A nanobody against a bacterial nucleotidyltransferase domain

The nanobody covered a patch of its target, a bacterial nucleotidyltransferase domain-containing protein, made up of one face of a helix, a nearby strand and the adjoining loops. The helix offered aromatic side chains, while the strand and loops displayed aspartates. All structures and binding effects described here were inferred by computation, and none was observed experimentally.

Target sequence: MTIKRLVLEKGKLVFEKFGIRKVILFGSVADNLCHERSDLDILVMPLSNDKYWEFRHELEEALDVPIDLYTKNDDPVIVKKILSRGETLYEI

Starting nanobody, numbered sequentially along the chain: QVQLQESGGGLVQAGGSLRLSCAASGNTFSLHDRGWYRQAPGKEREFVAAINRRGGTYYADSVKGRFTISRDNAKNTVYLQMNSLKPEDTAVYYCASSRGRYWGQGTQVTVSS

The predicted pose of the binder on its target:
Amino acid sequence: MTIKRLVLEKGKLVFEKFGIRKVILFGSVADNLCHERSDLDILVMPLSNDKYWEFRHELEEALDVPIDLYTKNDDPVIVKKILSRGETLYEI
Amino acid sequence: QVQLQESGGGLVQAGGSLRLSCAASGNTFSLHDRGWYRQAPGKEREFVAAINRRGGTYYADSVKGRFTISRDNAKNTVYLQMNSLKPEDTAVYYCASSRGRYWGQGTQVTVSS
């Protein structure tokens, strides 16, 4: 099972629970250059600040891999690059 | 193994300030995101603040504008600056690492009226 398929299949219920409308995968895991200790680089939107840690915890438990979570609260330059260059795995 | 040690709690009058510290030790440096939770007697543990590896900060609505989370990577320590404290802030404060697998023992914060 590819990491992209894993995220979509095992993460979907968590995305729905937290009202996530868009999920973007990027970084070294997306390029198949990862090692076992590599984090999964993922941007989600929308996500309120008070739900950030709960969502991250539930998603990491569902995927059983560590994630590096990005949201619109990150540096706007970085967020724009992710939105333009990353792979959208989930959008409703 | 990662070990988290909270410090800086205590008794303070309403309107006062405290600074909590969360020092991490062990042989992993992958403690990228850290957060603070608190638990008042008879209540469930609630999220307070978090800081991600890039310095992005997240706050519960009840503490926005009063609490500031920061980090010092050289000391492997995360701080919670708590200003304008209210009696409702009275709780045991816990530091947590990413995934929530590592928790400290907690530090008591008591805010008297």
């Amino acid at each position: 099972m590819t990491i992209k398929r894993l995220v979509l299949e095992k993460g979907k219920l968590v995305f729905e629970k937290f009202g996530i409308r868009k999920v973007i995968l990027f970084g070294s895991v997306a390029d198949n250059l990862c090692h076992e200790r590599s984090d999964l680089d993922i941007l989600v939107m929308p996500l309120s600040n008070d739900k950030y840690w709960e969502f991250r915890h539930e998603l990491e438990e569902a995927l059983d891999v560590p994630i590096d979570l990005y949201t619109k609260n990150d540096d706007p330059v970085i967020v724009k690059k992710i939105l333009s260059r990353g792979e959208t795995l989930y959008e409703i | 193994q990662v070990q988290l040690q909270e410090s800086g709690g205590g008794l303070v009058q309403a309107g006062g300030s405290l600074r909590l510290s969360c020092a991490a030790s062990g042989n992993t440096f992958s403690l990228h995101d850290r957060g603070w939770y608190r638990q008042a007697p008879g209540k469930e543990r609630e999220f307070v603040a978090a800081i991600n590896r890039r310095g992005g900060t997240y706050y519960a609505d009840s503490v926005k504008g009063r609490f500031t989370i920061s980090r010092d990577n050289a000391k492997n320590t995360v701080y919670l600056q708590m200003n304008s404290l209210k009696p409702e802030d009275t709780a045991v404060y816990y530091c947590a690492s990413s995934r929530g697998r590592y928790w400290g023992q907690g530090t008591q914060v008591t805010v008297s009226s």

At the outset, the binder's Y37, F47 and A50 lay against target W53, and D33 of CDR1 reached target Y52, W53 and R56. From CDR2, R53 and R54 met the aspartates, while Y58 rested near the start of the helix. Each mutant was made from the working design, the best one so far, and compared with it.

1. With R54A and Y58F together in CDR2, the binder was expected to hold the target more weakly. R54 had formed salt bridges with target D68 and D74, and the Y58 hydroxyl had hydrogen-bonded to target T71. Neither new side chain could supply that chemistry, but the mutant could not be placed reliably, and the loss could not be divided between the substitutions.

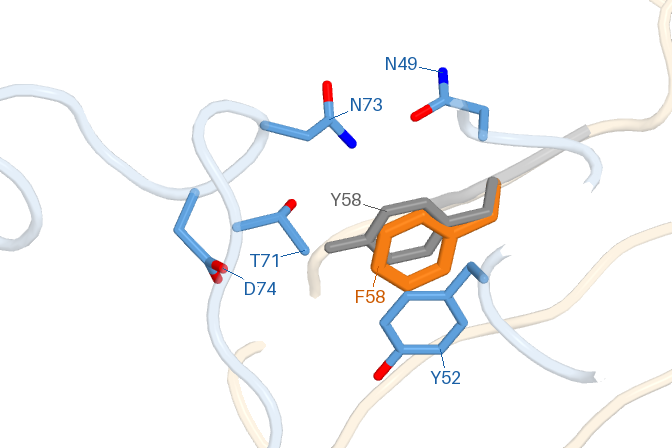
Y58F on the earlier pose near target N49, Y52, T71, N73 and D74, with the old side chain gray, the new one orange and target residues blue. Only one of the repeated predictions is pictured each time, with dashes for its possible hydrogen bonds; the text goes by what most predictions agree on, which may be fewer bonds.

2. As for T57E in CDR2, predicted binding ended up about as good as before. T57 had hydrogen-bonded to target N73 through its backbone, whereas the glutamate made no lasting contact. That bond was apparently dispensable, and the working design kept threonine.

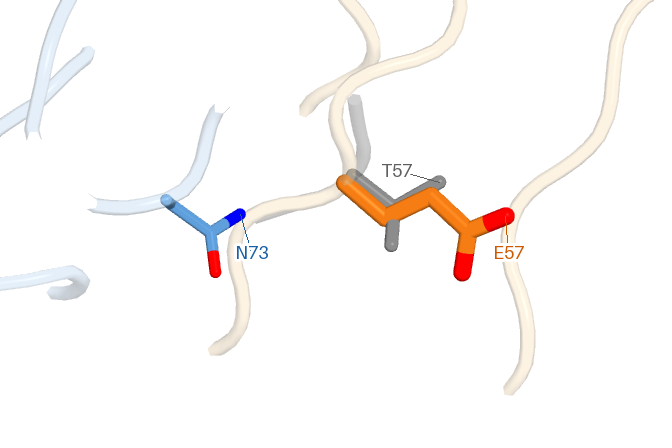
T57E beside target N73.

3. When S97E was tried in CDR3, modelled binding held steady. Serine and glutamate alike only grazed target W53, so the added charge probably had little to act on. The binder's R53 lost its packing against target D68 without evident cost. The substitution was not retained.

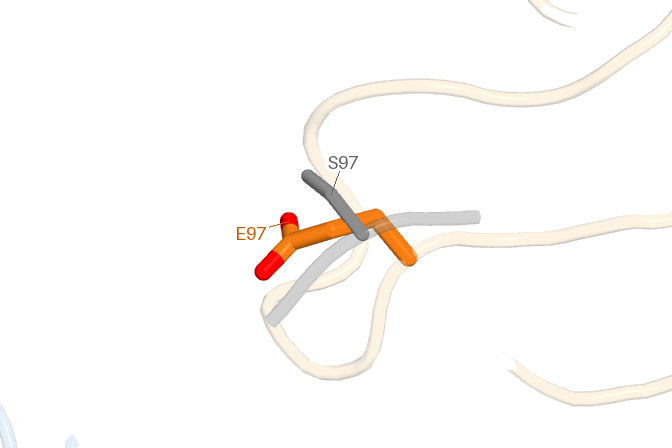
S97E, with no target residue close enough to draw.

4. For the mutant combining T28N in CDR1 and Y59N in CDR2, the predicted strength of binding grew. Position 28 had no persistent contact before or after, and position 59 merely brushed target N49 and D50 in both forms. The contacts did not explain the gain or show which substitution produced it. Both entered the working design.

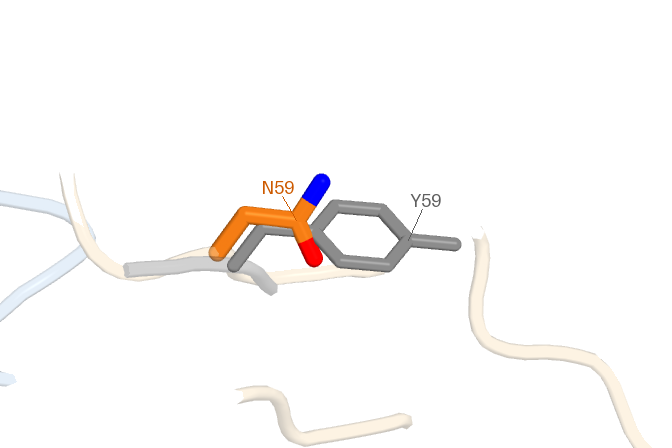
Y59N, with no target residue within drawing range.

5. Y58T in CDR2 with R101M in CDR3 made for a much worse binder in the prediction. The Y58 ring had packed against target N49, Y52, T71 and N73, while R101 had formed a salt bridge with target E61. Threonine lacks the ring's reach and methionine has no charge, so either could have contributed. No dependable binding pose emerged.

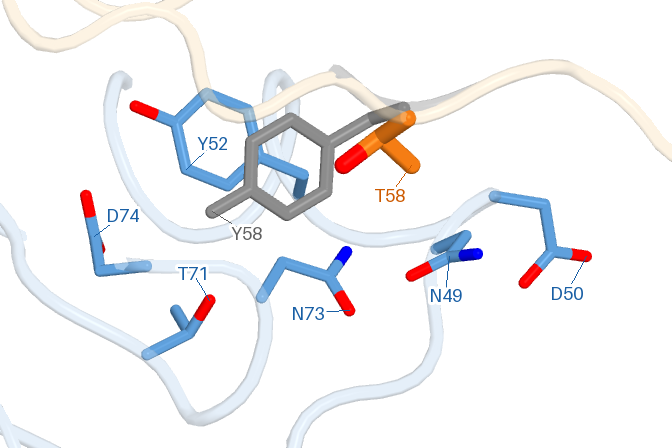
Y58T on the earlier pose, among target N49, D50, Y52, T71, N73 and D74.

6. The G100Y mutant, altered in CDR3, was expected to bind far more tightly than the working design. The glycine had grazed target W53, and the tyrosine made no consistent contact at all. Elsewhere, the binder's R101 gained packing against target H57 and its Y37 lost packing against target W53. The benefit seemed indirect, perhaps because replacing a flexible glycine restricted the loop's shape. Y100 was carried forward.

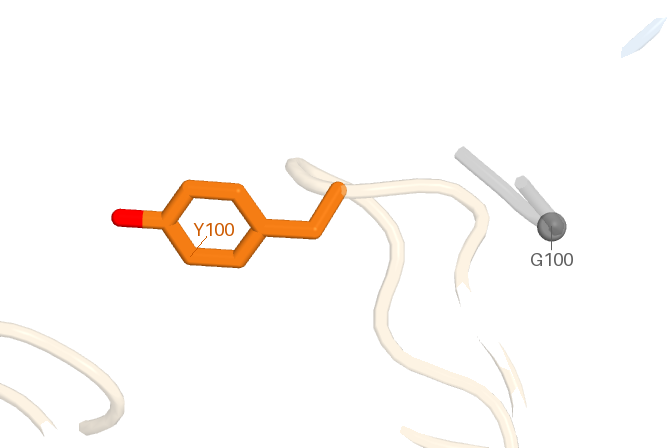
G100Y with the old binder laid onto the new pose and no target residue close enough to draw.

7. With R53Y in CDR2, the binder ended up far worse in predicted binding. The arginine had formed salt bridges with target D39 and D68. Tyrosine still packed on D68 and hydrogen-bonded to it, but no longer engaged D39. This acidic spot seemed to call for a positive charge, even with the target's own R56 close by.

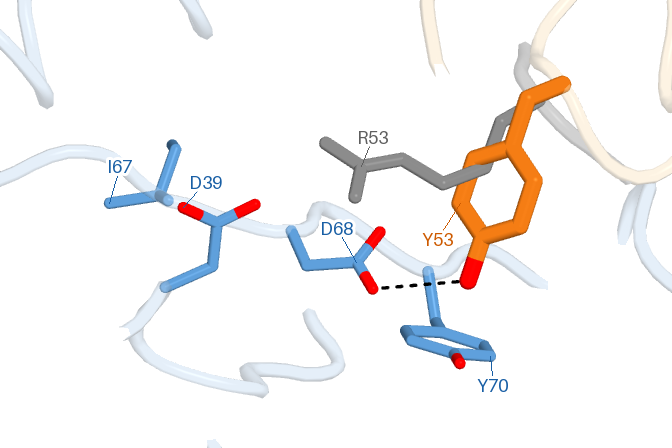
R53Y near target D39, I67, D68 and Y70.

8. When R54G in CDR2 was tried with S98G in CDR3, modelled binding dropped steeply. Besides its salt bridges, R54 had hydrogen-bonded to the backbone of target L69 and packed on target Y70, while S98 had rested on target W53. The glycines removed both side chains and may have loosened both loops. The mutant's position on the target was too uncertain to describe.

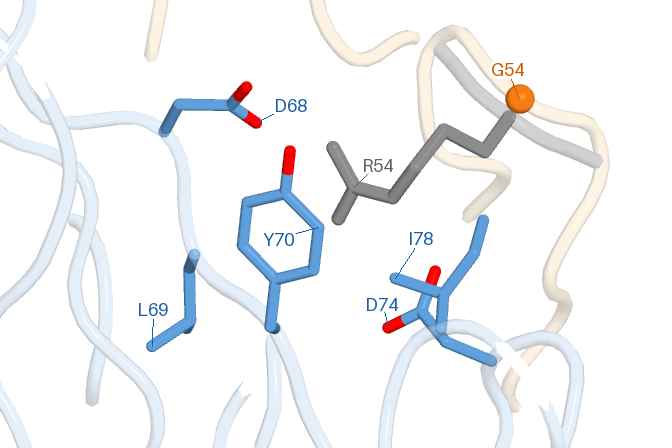
R54G on the earlier pose, near target D68, L69, Y70, D74 and I78.

9. For G35T in CDR1 together with S98A in CDR3, computed binding strength shrank greatly. Threonine grazed target W53 much as glycine had, while alanine gave up the serine's packing on that ring. The binder shifted, losing the hydrogen bond from D33 to target Y52 and the packing of F47 on target D50. The fit around the tryptophan may have been disturbed by either substitution.

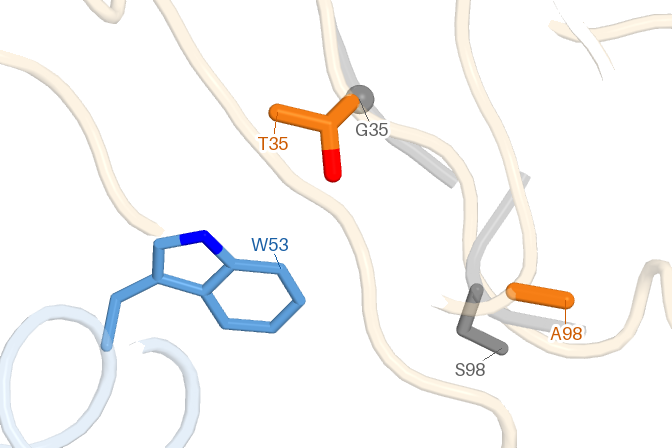
S98A and G35T near target W53, with the old binder laid onto the new pose.

10. D33L in CDR1 with N59T in CDR2 made for a far poorer predicted binder. D33 had hydrogen-bonded to target Y52, packed on target W53 and formed a salt bridge with target R56. Leucine kept none of these, while position 59 stayed marginal. As the pose slid, the binder's R34 found target D39, but its R54 let go of target D68 and L69. Losing the carboxylate was the likelier cause, though it was not tested alone.

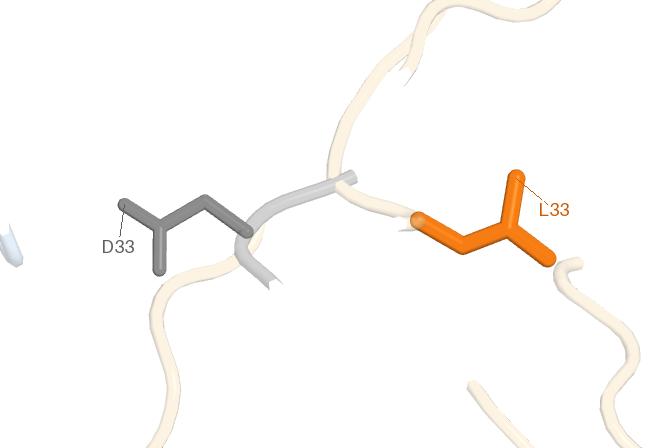
D33L with the old binder laid onto the new pose and no target residue near enough to draw.

11. One would have expected the Y58K mutant to bind far more weakly. The binder adopted a different pose, with the CDR2 lysine lying on target W53, away from the tyrosine's site among target N49, Y52, T71 and N73. This single substitution suggested that a flexible, charged chain could not replace a broad ring with a hydrogen-bonding tip.

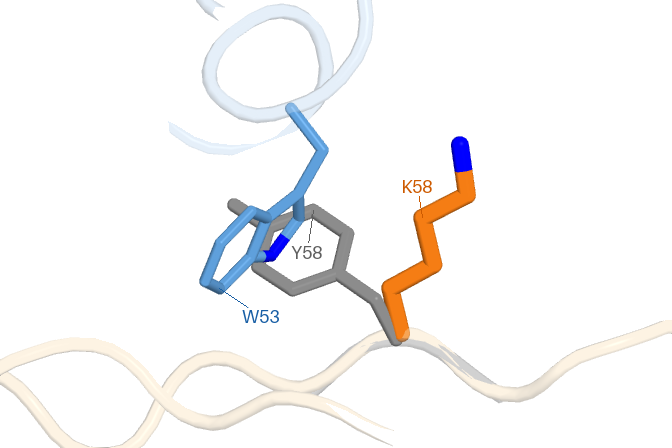
Y58K beside target W53, with the old binder laid onto the new pose.

12. As for R34G in CDR1 with R53F in CDR2, the binder ended up worse in the prediction. Position 34 only brushed target W53 either way. Phenylalanine packed on target D68 but could not reproduce the salt bridges to D39 and D68. That fitted the need for charge inferred from R53Y, although the contacts did not explain why this pair cost less.

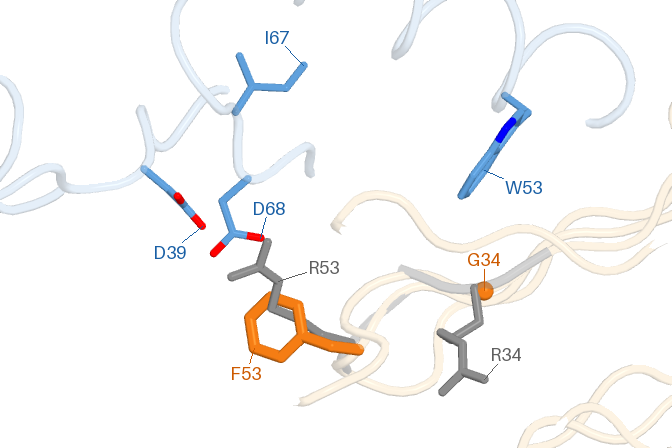
R53F and R34G with target D39, W53, I67 and D68.

13. When R34M in CDR1 was tried with N59W in CDR2, modelled binding rose. Methionine remained as peripheral as the arginine had been. Tryptophan, however, packed on target N49, and its backbone hydrogen-bonded to that of target D50, where asparagine had scarcely made contact. The binder's Y37 also regained its packing on target W53 and added a hydrogen bond to it, while a few other contacts lapsed. The indole plausibly helped seat the binder on the helix, but its share was not isolated. Both substitutions joined the working design.

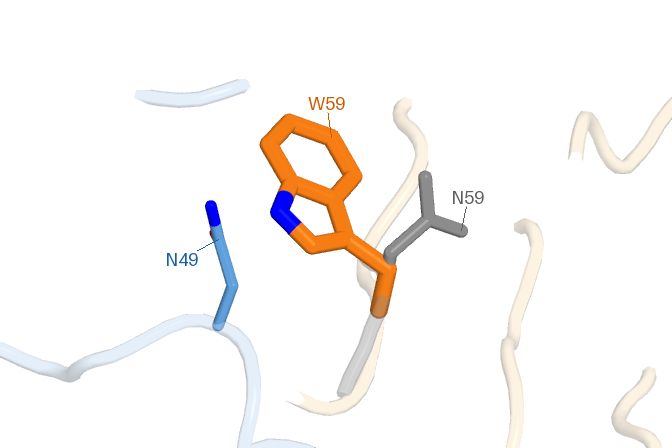
N59W beside target N49.

14. For G35V in CDR1 combined with R53N in CDR2, predicted binding strength fell sharply. Valine packed on target W53, which glycine had only grazed. The short, neutral asparagine, though, hardly reached target D68 and lost the arginine's salt bridges and its hydrogen bond to the backbone of target I67. The missing charge was again a likely cause, although the valine may have contributed.

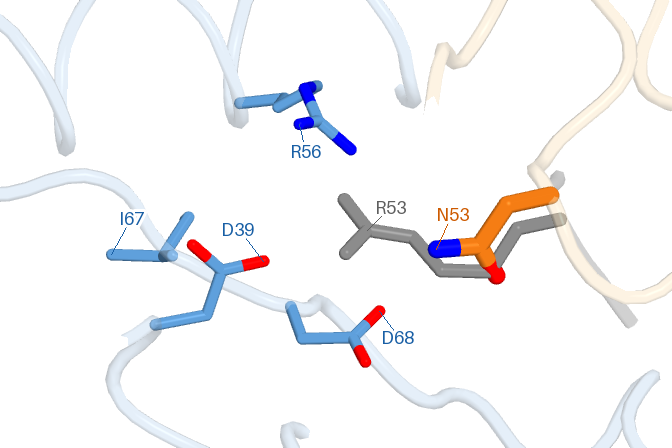
R53N near target D39, R56, I67 and D68.

15. A50F in CDR2 made for a much weaker binder in the model. Like alanine, phenylalanine packed on target Y52 and W53. However, the binder's D33 lost its packing on that tryptophan and W59 lost its backbone bond to target D50. The larger ring probably acted as a wedge where a methyl group had allowed close approach, despite new packing from the binder's A96 and S98.

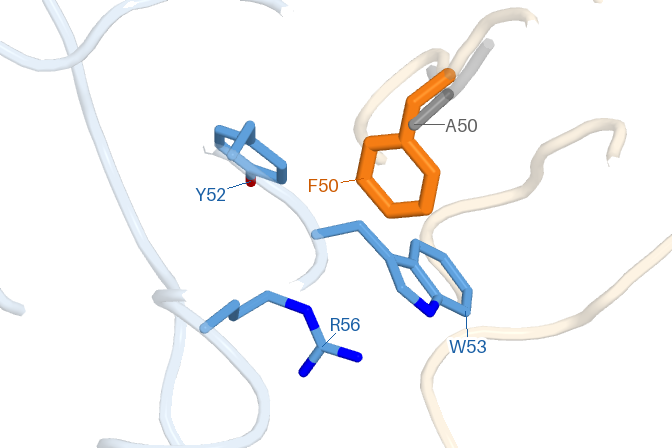
A50F against target Y52, W53 and R56.

16. The R54T mutant was expected to bind the target far more weakly, and it yielded no trustworthy pose. Threonine is too short and lacks the charge to span target D68 and D74 while also reaching the L69 backbone and Y70. With nothing else changed, this was the clearest evidence that the CDR2 arginine anchored the interface.

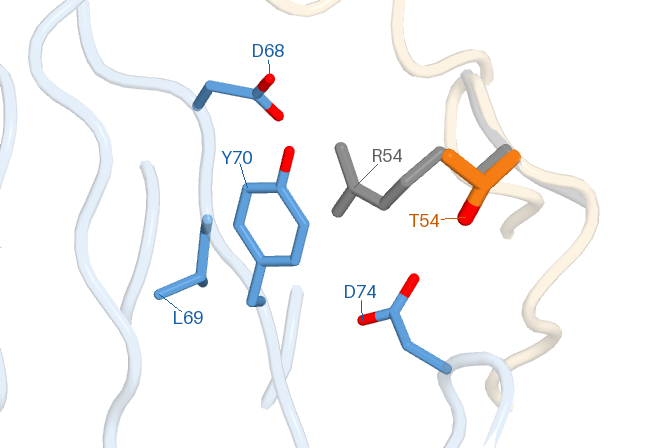
R54T on the earlier pose, near target D68, L69, Y70 and D74.

17. With D33V in CDR1 and R54K in CDR2, the binder ended up far worse in computed binding. Valine packed on target R56 but lost the aspartate's salt bridge to it and its hydrogen bond to target Y52. Lysine, although positive, only packed on target Y70 and I78, and in the shifted pose the binder's R53 parted from target D39. Arginine's broad guanidinium group may have mattered beyond its charge, but the change at position 33 clouded that inference.

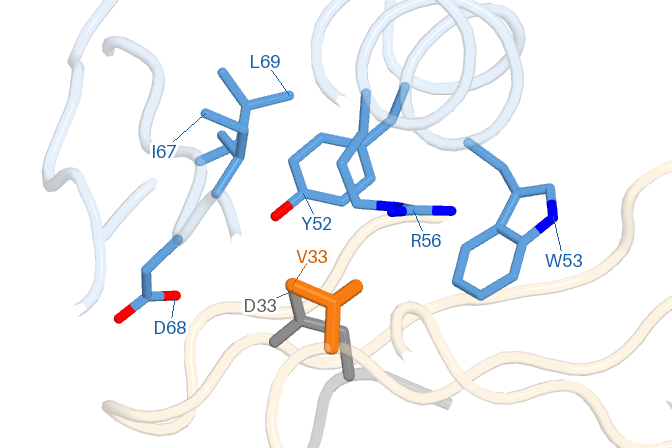
D33V among target Y52, W53, R56, I67, D68 and L69.

18. When R54M and W59N were tried together in CDR2, predicted binding dropped heavily. The binder took up another pose, with methionine lying against target N49, N73 and D74 and making no salt bridge. Asparagine lost the tryptophan's contacts with target N49 and D50. Since N59 had served in earlier working designs, the missing arginine was probably the larger problem.

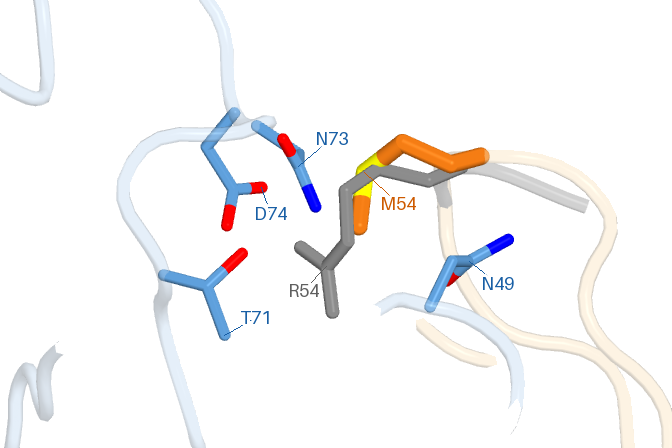
R54M near target N49, T71, N73 and D74, with the old binder laid onto the new pose.

The best design overall was mutant 13, which differed from the start by T28N, R34M, Y59W and G100Y. It was predicted to bind far better than the starting nanobody, and its interface was modelled with confidence.

Final sequence: QVQLQESGGGLVQAGGSLRLSCAASGNNFSLHDMGWYRQAPGKEREFVAAINRRGGTYWADSVKGRFTISRDNAKNTVYLQMNSLKPEDTAVYYCASSRYRYWGQGTQVTVSS

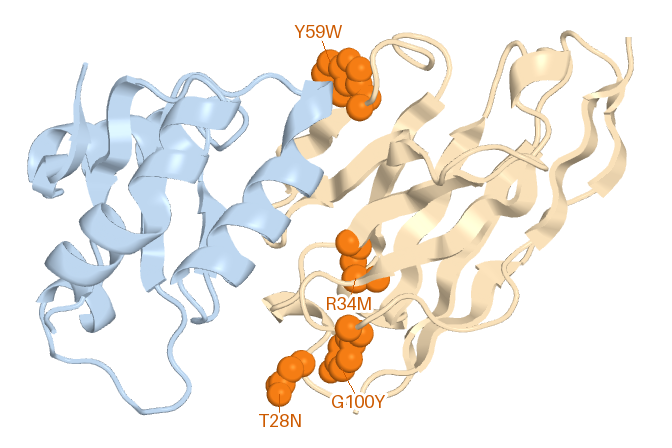
The whole final complex, with the target pale blue, the binder pale orange and the side chains that differ from the start as orange spheres.

The predictions favored arginine at binder positions 53 and 54, the first facing target D39 and D68 and the second spanning target D68 and D74. On the helix side, they favored tyrosine at 58, packing broadly and hydrogen-bonding to target T71, and a small residue at 50, with Y37 and F47 completing the seat for target W53. Aspartate at 33 suited target Y52 and R56, and tryptophan at 59 suited target N49, although those positions were only changed in pairs. Tyrosine at 100 was strongly favored without a steady contact of its own, while positions 57 and 97 tolerated glutamate to no advantage. The changes to avoid, by these predictions, were replacing either CDR2 arginine or Y58, adding bulk at 50 and, less certainly, putting a hydrophobic residue at 33 or a branched one at 35.